# A nanobody against a Bacillales Nudix hydrolase domain

The target was a Nudix hydrolase domain-containing protein from Bacillales, and the binder was a nanobody of 120 residues.

Target sequence: MSYHIRVRAGAIIIENGRILLTEYNDPRRGVVYDFPAGGVEPKETIMETVKREAKEEACVDVEVGPLAFVYEYEPQLNGEKFGPTHTLVMMFDCTLQNGTVARMPEKPDHNQTAVKWLPLEQLNDIQLYANIGKQIQDYAINKRNIDLIEEYKL

Starting nanobody: QVQLQESGGGLVQAGGSLRLSCAASGSVSSKLDYGWYRQAPGKEREQVAGITDNGFINYADSVKGRFTISRDNDTVYLQMNSLKPEDTAVYYCAAFEIPSSALFPPIAYWGQGTQVTVSS

Structures and effects on binding were all inferred by computation, and none was observed experimentally. Residues are numbered sequentially along each chain, without an antibody numbering scheme.

The target's site spread mainly over strands and loops. It offered aromatic side chains (Y24, Y71, Y73, F82, Y129), basic ones (R6, R8) and acidic ones (D34, E41, E80, D109). The nanobody's third binding loop, CDR3, lay among the aromatics, while CDR1, CDR2 and the framework met the target's stretch from Q76 to T85 and its N-terminal region. At each step, a script made one or more swaps in the running best.

## Step 1: G50L

Binder G50, in CDR2, only grazed target E80 and P84. With leucine there, the modelled interaction got weaker, and the starting design was kept. The variant could not be placed reliably, but there may have been too little room for a branched side chain.

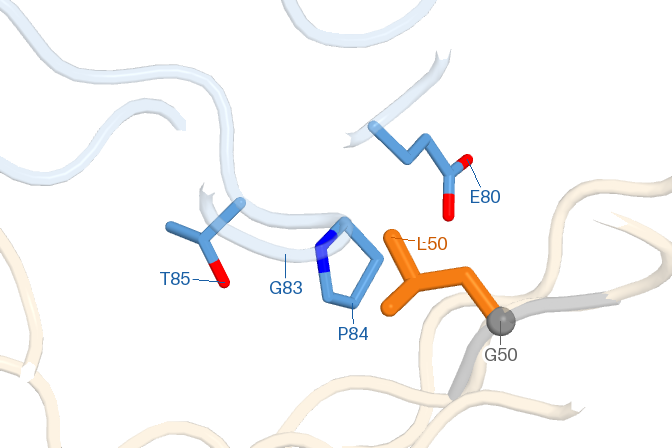
G50L is overlaid on the earlier pose near target E80 and P84, with the old side chain gray, the new one orange and target residues blue. Throughout, dashed lines are the polar contacts of just the one model drawn; the text counts only contacts that most of the models share.

## Step 2: P105R

In CDR3, P105 rested against target R29, F82 and Y129. The swap to arginine was expected to hurt badly and was dropped. No dependable pose emerged. Proline probably supplied both a fixed bend and a nonpolar face for the aromatic rings, which a flexible, charged residue would replace poorly.

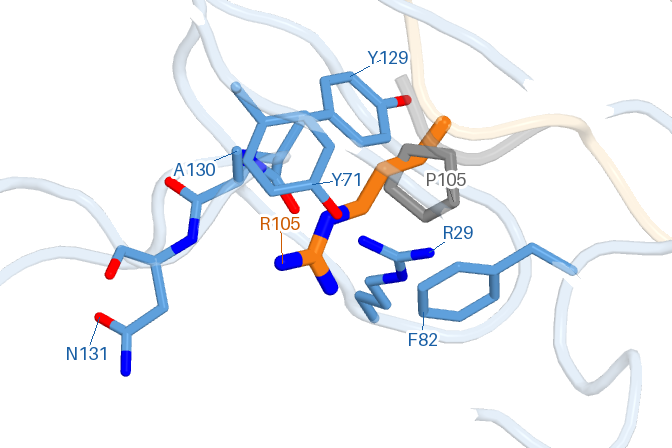
P105R is superimposed on the earlier pose beside target R29, F82 and Y129.

## Step 3: S101G

S101 of CDR3 hydrogen-bonded to target Y24 and D109 and lay against E57. Glycine made the modelled interaction much weaker, so serine stayed. The new geometry was uncertain, though losing the hydroxyl plausibly removed a polar anchor while loosening the loop.

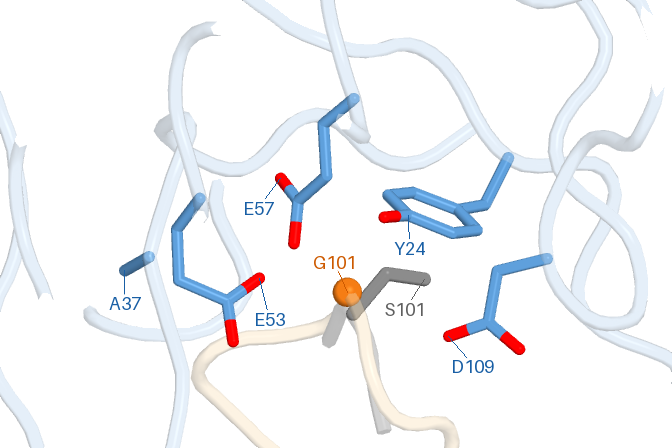
S101G is shown with target Y24, E57 and D109.

## Step 4: S100A + P106I

Two CDR3 residues changed together: S100, hydrogen-bonded to target D109, and P106, seated on target F82. The pair was expected to hurt greatly and was set aside. Its contacts could not be read with confidence. The missing hydroxyl, the missing proline ring or both could have been responsible.

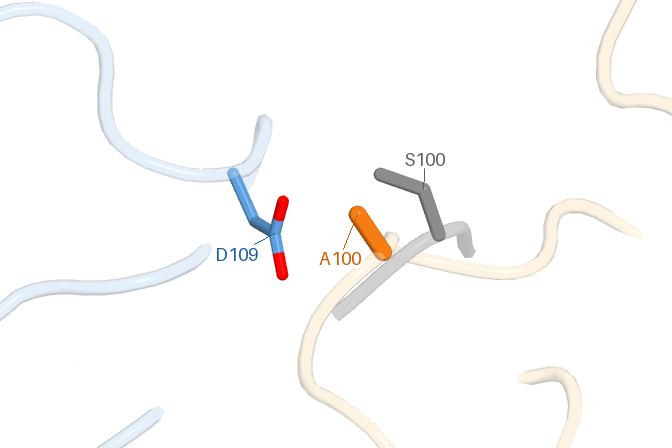
S100A appears beside target D109.

## Step 5: P99R + A108V

Both old CDR3 residues made only glancing contact, P99 with target R8 and D109, and A108 with target R28. The modelled interaction got stronger, and this variant became the running best.

Binder R99 made a backbone hydrogen bond to target R8 and leaned on Y129, while V108 still only brushed target R28. Elsewhere, binder N58 lost its hydrogen bond to target Q76. The new contacts suggested that position 99 mattered more, perhaps because removing proline let the backbone adjust, but neither swap was tested alone.

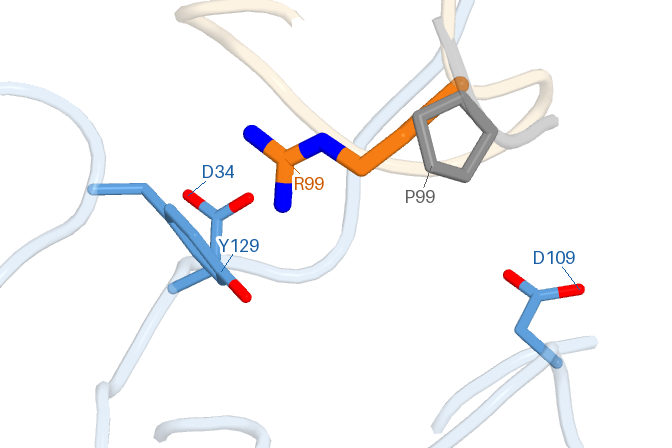
P99R is drawn with target D34, D109 and Y129.

## Step 6: S101N + P105E

Binder S101 still touched target E57 and hydrogen-bonded to D109, and binder P105 lay on target F82 and Y129. Swapping both left the modelled interaction far weaker, and neither change was kept. No clear binding arrangement was found. Asparagine may have been too large for the serine's niche, and glutamate would pay to shed water beside aromatic rings.

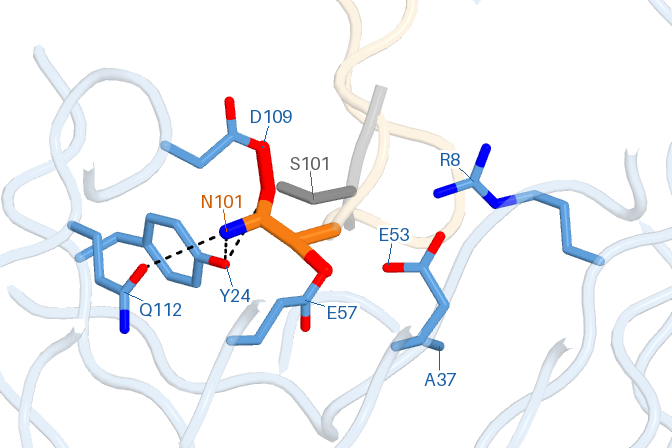
S101N is shown among target Y24, E53, E57 and D109.

## Step 7: F104I

F104 of CDR3 nestled among target Y71, Y73, F82 and T87, and its backbone hydrogen-bonded to that of target A130. Isoleucine was expected to hurt severely, so phenylalanine remained. Although the variant's pose was unresolved, the result suggested that hydrophobicity alone was insufficient. A short, branched side chain cannot meet surrounding aromatics as a broad, flat ring does.

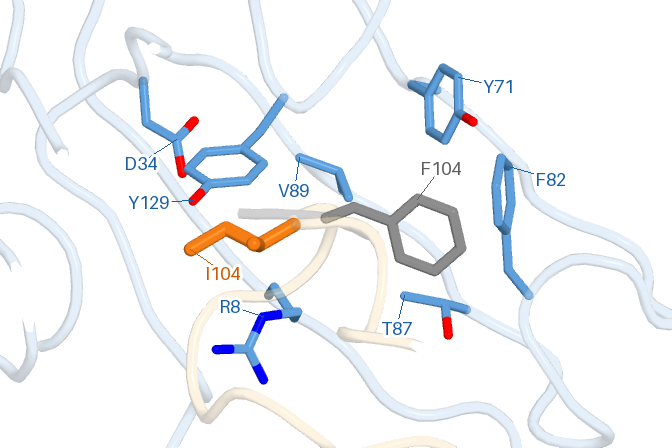
F104I is laid onto the earlier pose among target Y71, F82 and T87.

## Step 8: Y34D + A102P

The binder's Y34, in CDR1, skimmed target P84, while A102 in CDR3 made a backbone hydrogen bond to target R8. The modelled interaction weakened sharply, and the pair was discarded. There was no trustworthy structure to inspect. Proline might have distorted the backbone facing target R8, or losing the tyrosine might have unsettled the nanobody itself.

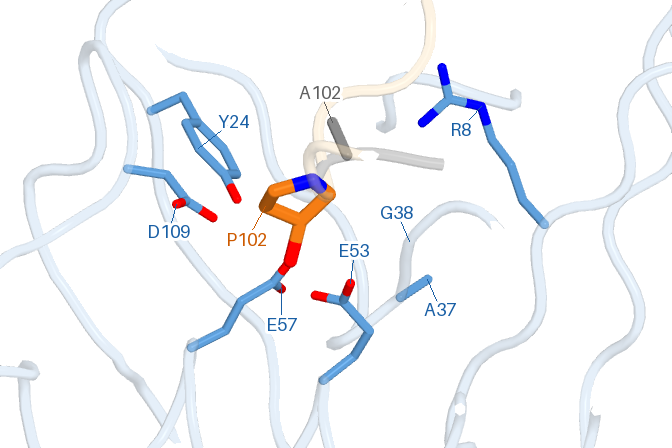
A102P appears with target R8, Y24, A37 and G38.

## Step 9: N58D + F96K

N58 in CDR2 now hydrogen-bonded to target E80, and F96 in CDR3 covered target F82, G83 and P84. Together the swaps were expected to hurt heavily, and the running best stood. With the pose in doubt, two explanations remained: aspartate could have repelled target E80, and lysine could have put a charge on a largely nonpolar patch.

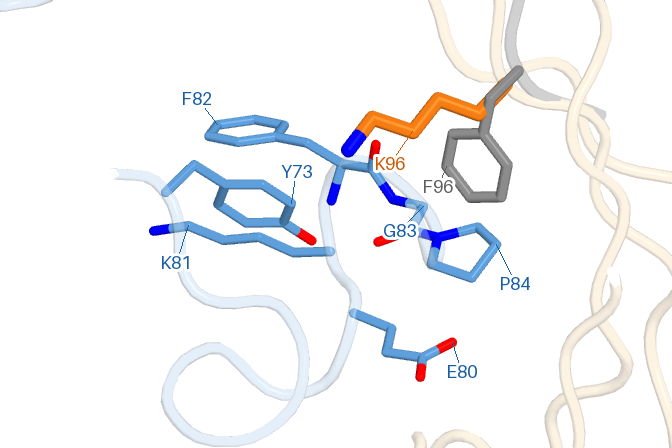
F96K is overlaid on the earlier pose near target F82, G83 and P84.

## Step 10: G55R + F96L

G55 of CDR2 was just within reach of target M1, and binder F96 lay across target F82, G83 and P84. This combination gave a much weaker modelled interaction and was not retained. The complex was poorly defined. Leucine may have lacked the shape to cover that loop, although replacing glycine could also have strained CDR2.

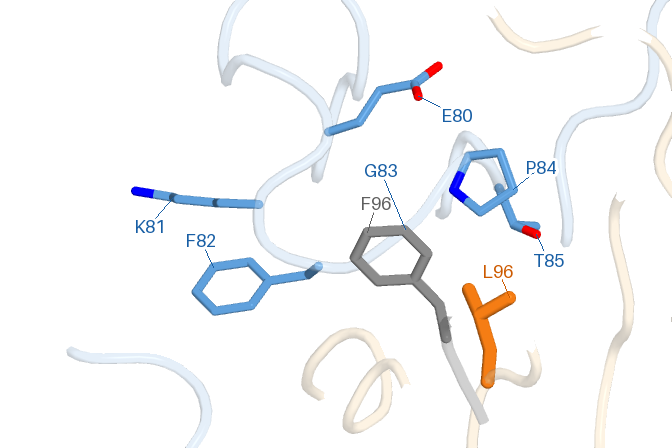
F96L is shown beside the target loop from E80 to T85.

## Step 11: P106Y

Binder P106 sat against target F82. Tyrosine in its place was expected to hurt a great deal, and proline was kept. No reliable contacts could be assigned. As isoleucine had also fared badly here, albeit in a pair, proline's compact shape and backbone restraint probably mattered more than added surface.

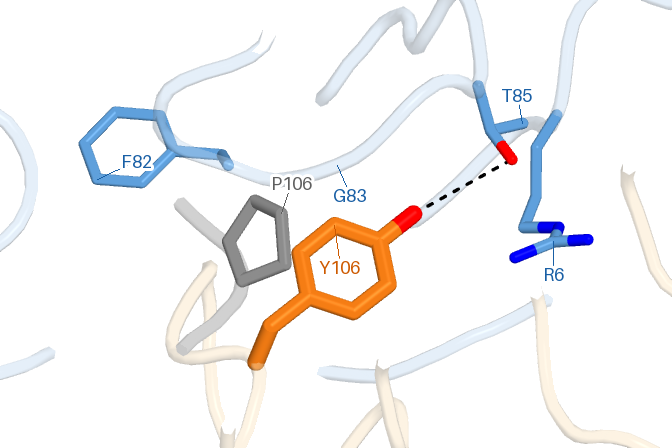
P106Y is drawn with target R6, F82, G83 and T85.

## Step 12: G50L

The leucine swap recurred, now alongside R99 and V108, with binder G50 still scarcely touching target E80 and P84. The modelled interaction got far weaker, and glycine stayed. Again the pose was uncertain, but a loss in both backgrounds supported the idea that space here was tight.

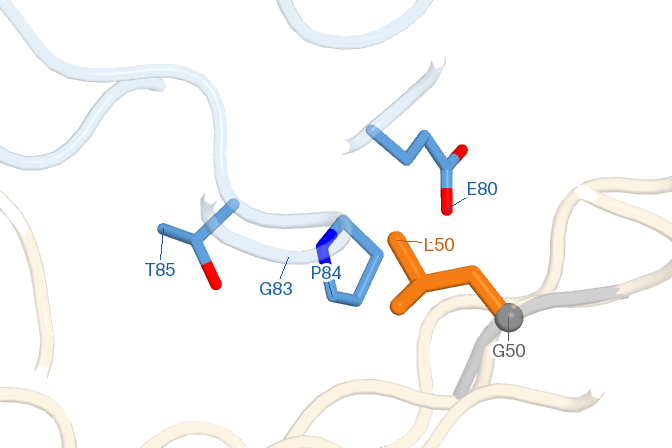
G50L is superimposed on the earlier pose near target E80, G83, P84 and T85.

## Step 13: N54D

In CDR2, N54 hydrogen-bonded to target H4. Aspartate, though almost the same shape, was expected to hurt greatly and was rejected. Binder D54 lost the bond and kept only faint contact with target H4. That small change hardly explained so large an effect. Placing another negative charge beside binder D53 may have contributed.

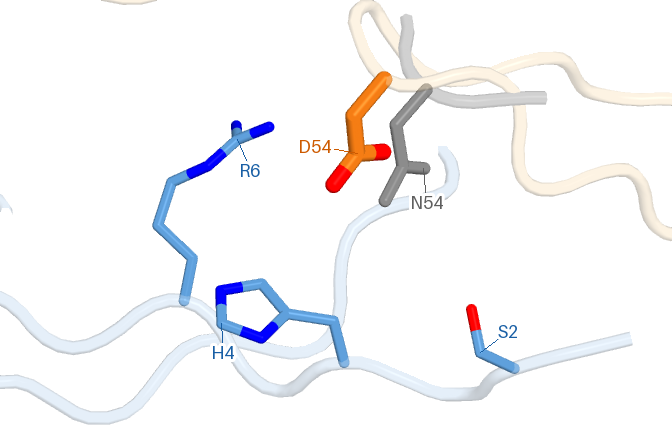
N54D appears with target S2, H4 and R6.

## Step 14: Y34K + F96Y

Binder Y34 lightly touched target P84, and binder F96 pressed on target F82, G83 and P84. With both swapped, the modelled interaction became much weaker, leaving the running best unchanged. The variant had no well-determined position. Tyrosine's extra hydroxyl may have fitted poorly against the loop, but the lysine could equally have been responsible.

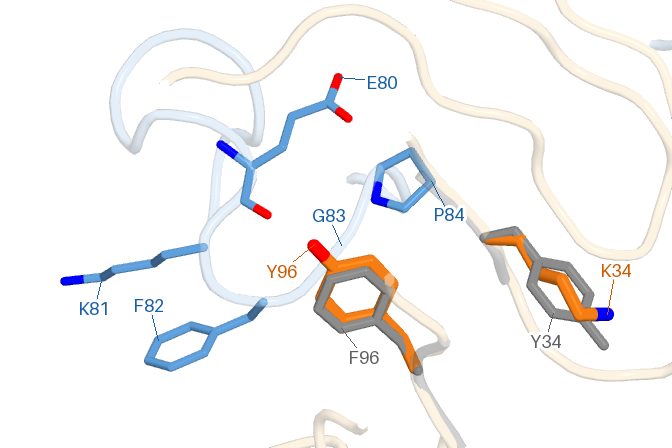
F96Y and Y34K are laid onto the earlier pose by the target loop from E80 to P84.

## Step 15: F56D

F56 of CDR2 rested on target S2 and Y3. Aspartate was expected to hurt and was not carried forward. Binder D56 lay against target Y3 and H4, hydrogen-bonding to both the backbone and side chain of H4. Meanwhile, binder N54 lost its bond to target H4, and binder Y37 its packing against target E80. The new bonds apparently did not repay these losses and the removal of the ring.

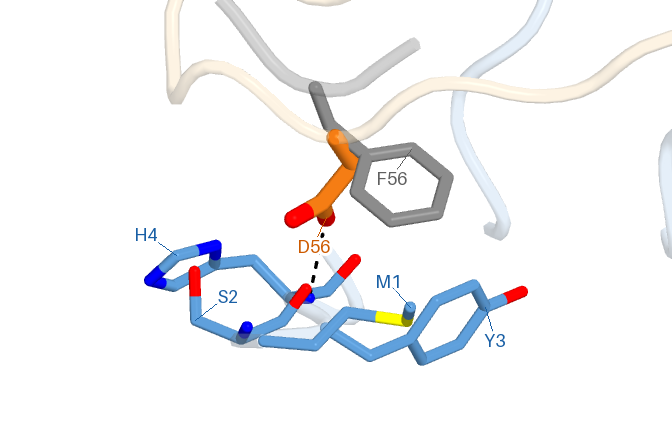
F56D is shown with target M1, S2, Y3 and H4.

## Step 16: R99H

Binder R99 had a backbone hydrogen bond to target R8 and leaned on Y129. Histidine was expected to help, and the variant became the running best.

The backbone of H99 bonded to target R6 instead. Binder S100 gained a hydrogen bond to target E41, and binder L103 settled against target Y24 and Y129. In exchange, binder D53 lost its salt bridge to target R6, N54 its bond to target H4, and Y37 its packing against target E80. The benefit seemed indirect, perhaps a better seating of CDR3 as a whole.

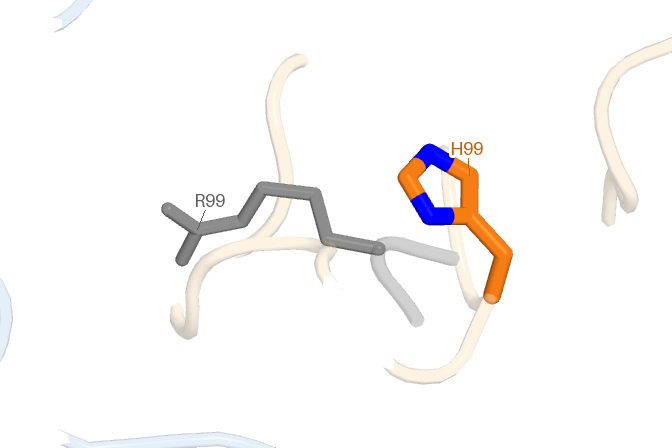
R99H is shown with the old binder laid onto the new pose and no target residue close enough to draw.

## Step 17: F96I

Binder F96, still spanning target F82, G83 and P84, was this time swapped alone. Isoleucine made the modelled interaction far weaker and was dropped. No convincing pose resulted. This step isolated the position and, in keeping with the paired lysine, leucine and tyrosine swaps, suggested that the loop suited a plain aromatic ring.

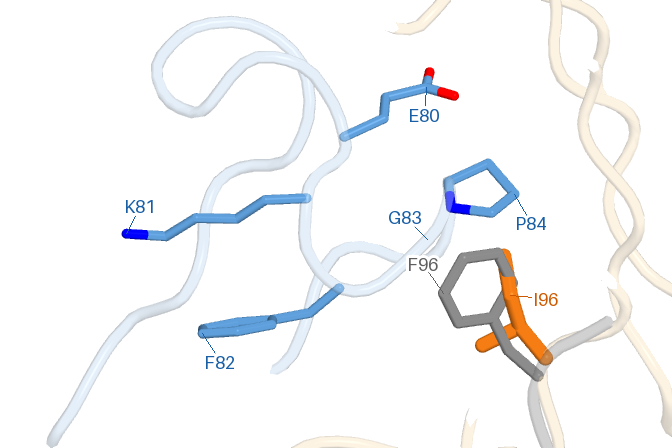
F96I is overlaid on the earlier pose beside target F82, G83 and P84.

## Step 18: L103F + F104I

Binder L103 touched target Y24 and Y129, while binder F104 sat among target R8, Y71, Y73, F82 and T87. The double swap was expected to hurt severely and was not adopted. Its contacts remained unknown. F104I had already been costly alone, and a ring one position earlier evidently did not make up for it.

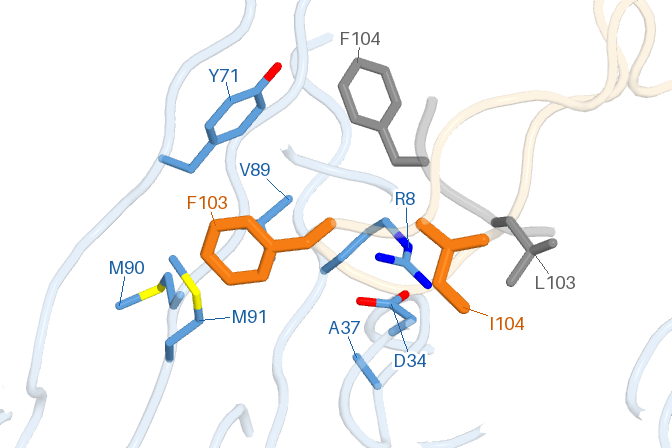
L103F and F104I are superimposed on the earlier pose near target R8, D34, Y71 and V89.

## The resulting design: P99H + A108V

The overall best came from step 16 and carried P99H + A108V relative to the start. Its modelled interaction was far stronger than the starting design's, although the interface was predicted with only moderate confidence.

Final nanobody: QVQLQESGGGLVQAGGSLRLSCAASGSVSSKLDYGWYRQAPGKEREQVAGITDNGFINYADSVKGRFTISRDNDTVYLQMNSLKPEDTAVYYCAAFEIHSSALFPPIVYWGQGTQVTVSS

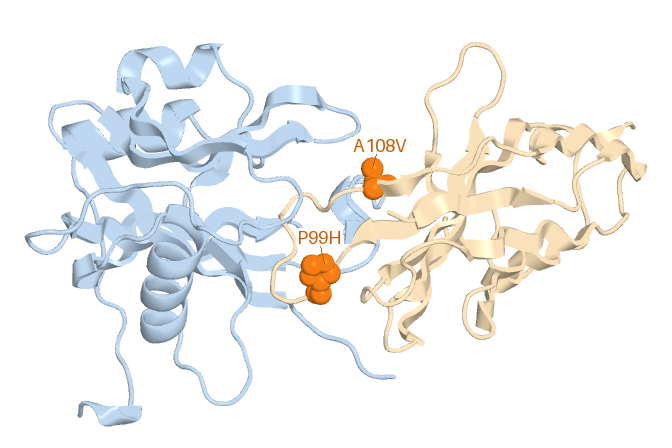
The whole final complex is shown with the target pale blue, the binder pale orange and the changed side chains, H99 and V108, as orange spheres.

## What this target wants from a binder

The predictions favored an interface carried by CDR3, with phenylalanine at 104 among target Y71, Y73 and F82, and another at 96 over target F82 to P84. They favored prolines at 105 and 106 against target F82, and a small polar serine at 101. Histidine was the best residue tried at 99, probably through loop geometry, while the contribution of V108 was never isolated. Binder S100, A102 and L103 made further contacts but were changed only in pairs, so their individual needs stayed uncertain.

In CDR2, the predictions favored glycine at 50, neutral asparagine at 54 and phenylalanine at 56 beside target Y3. They argued against bulk at 50, aspartate at 54 or 56, replacing the prolines at 105 and 106, and trading the rings at 96 and 104 for branched aliphatic side chains.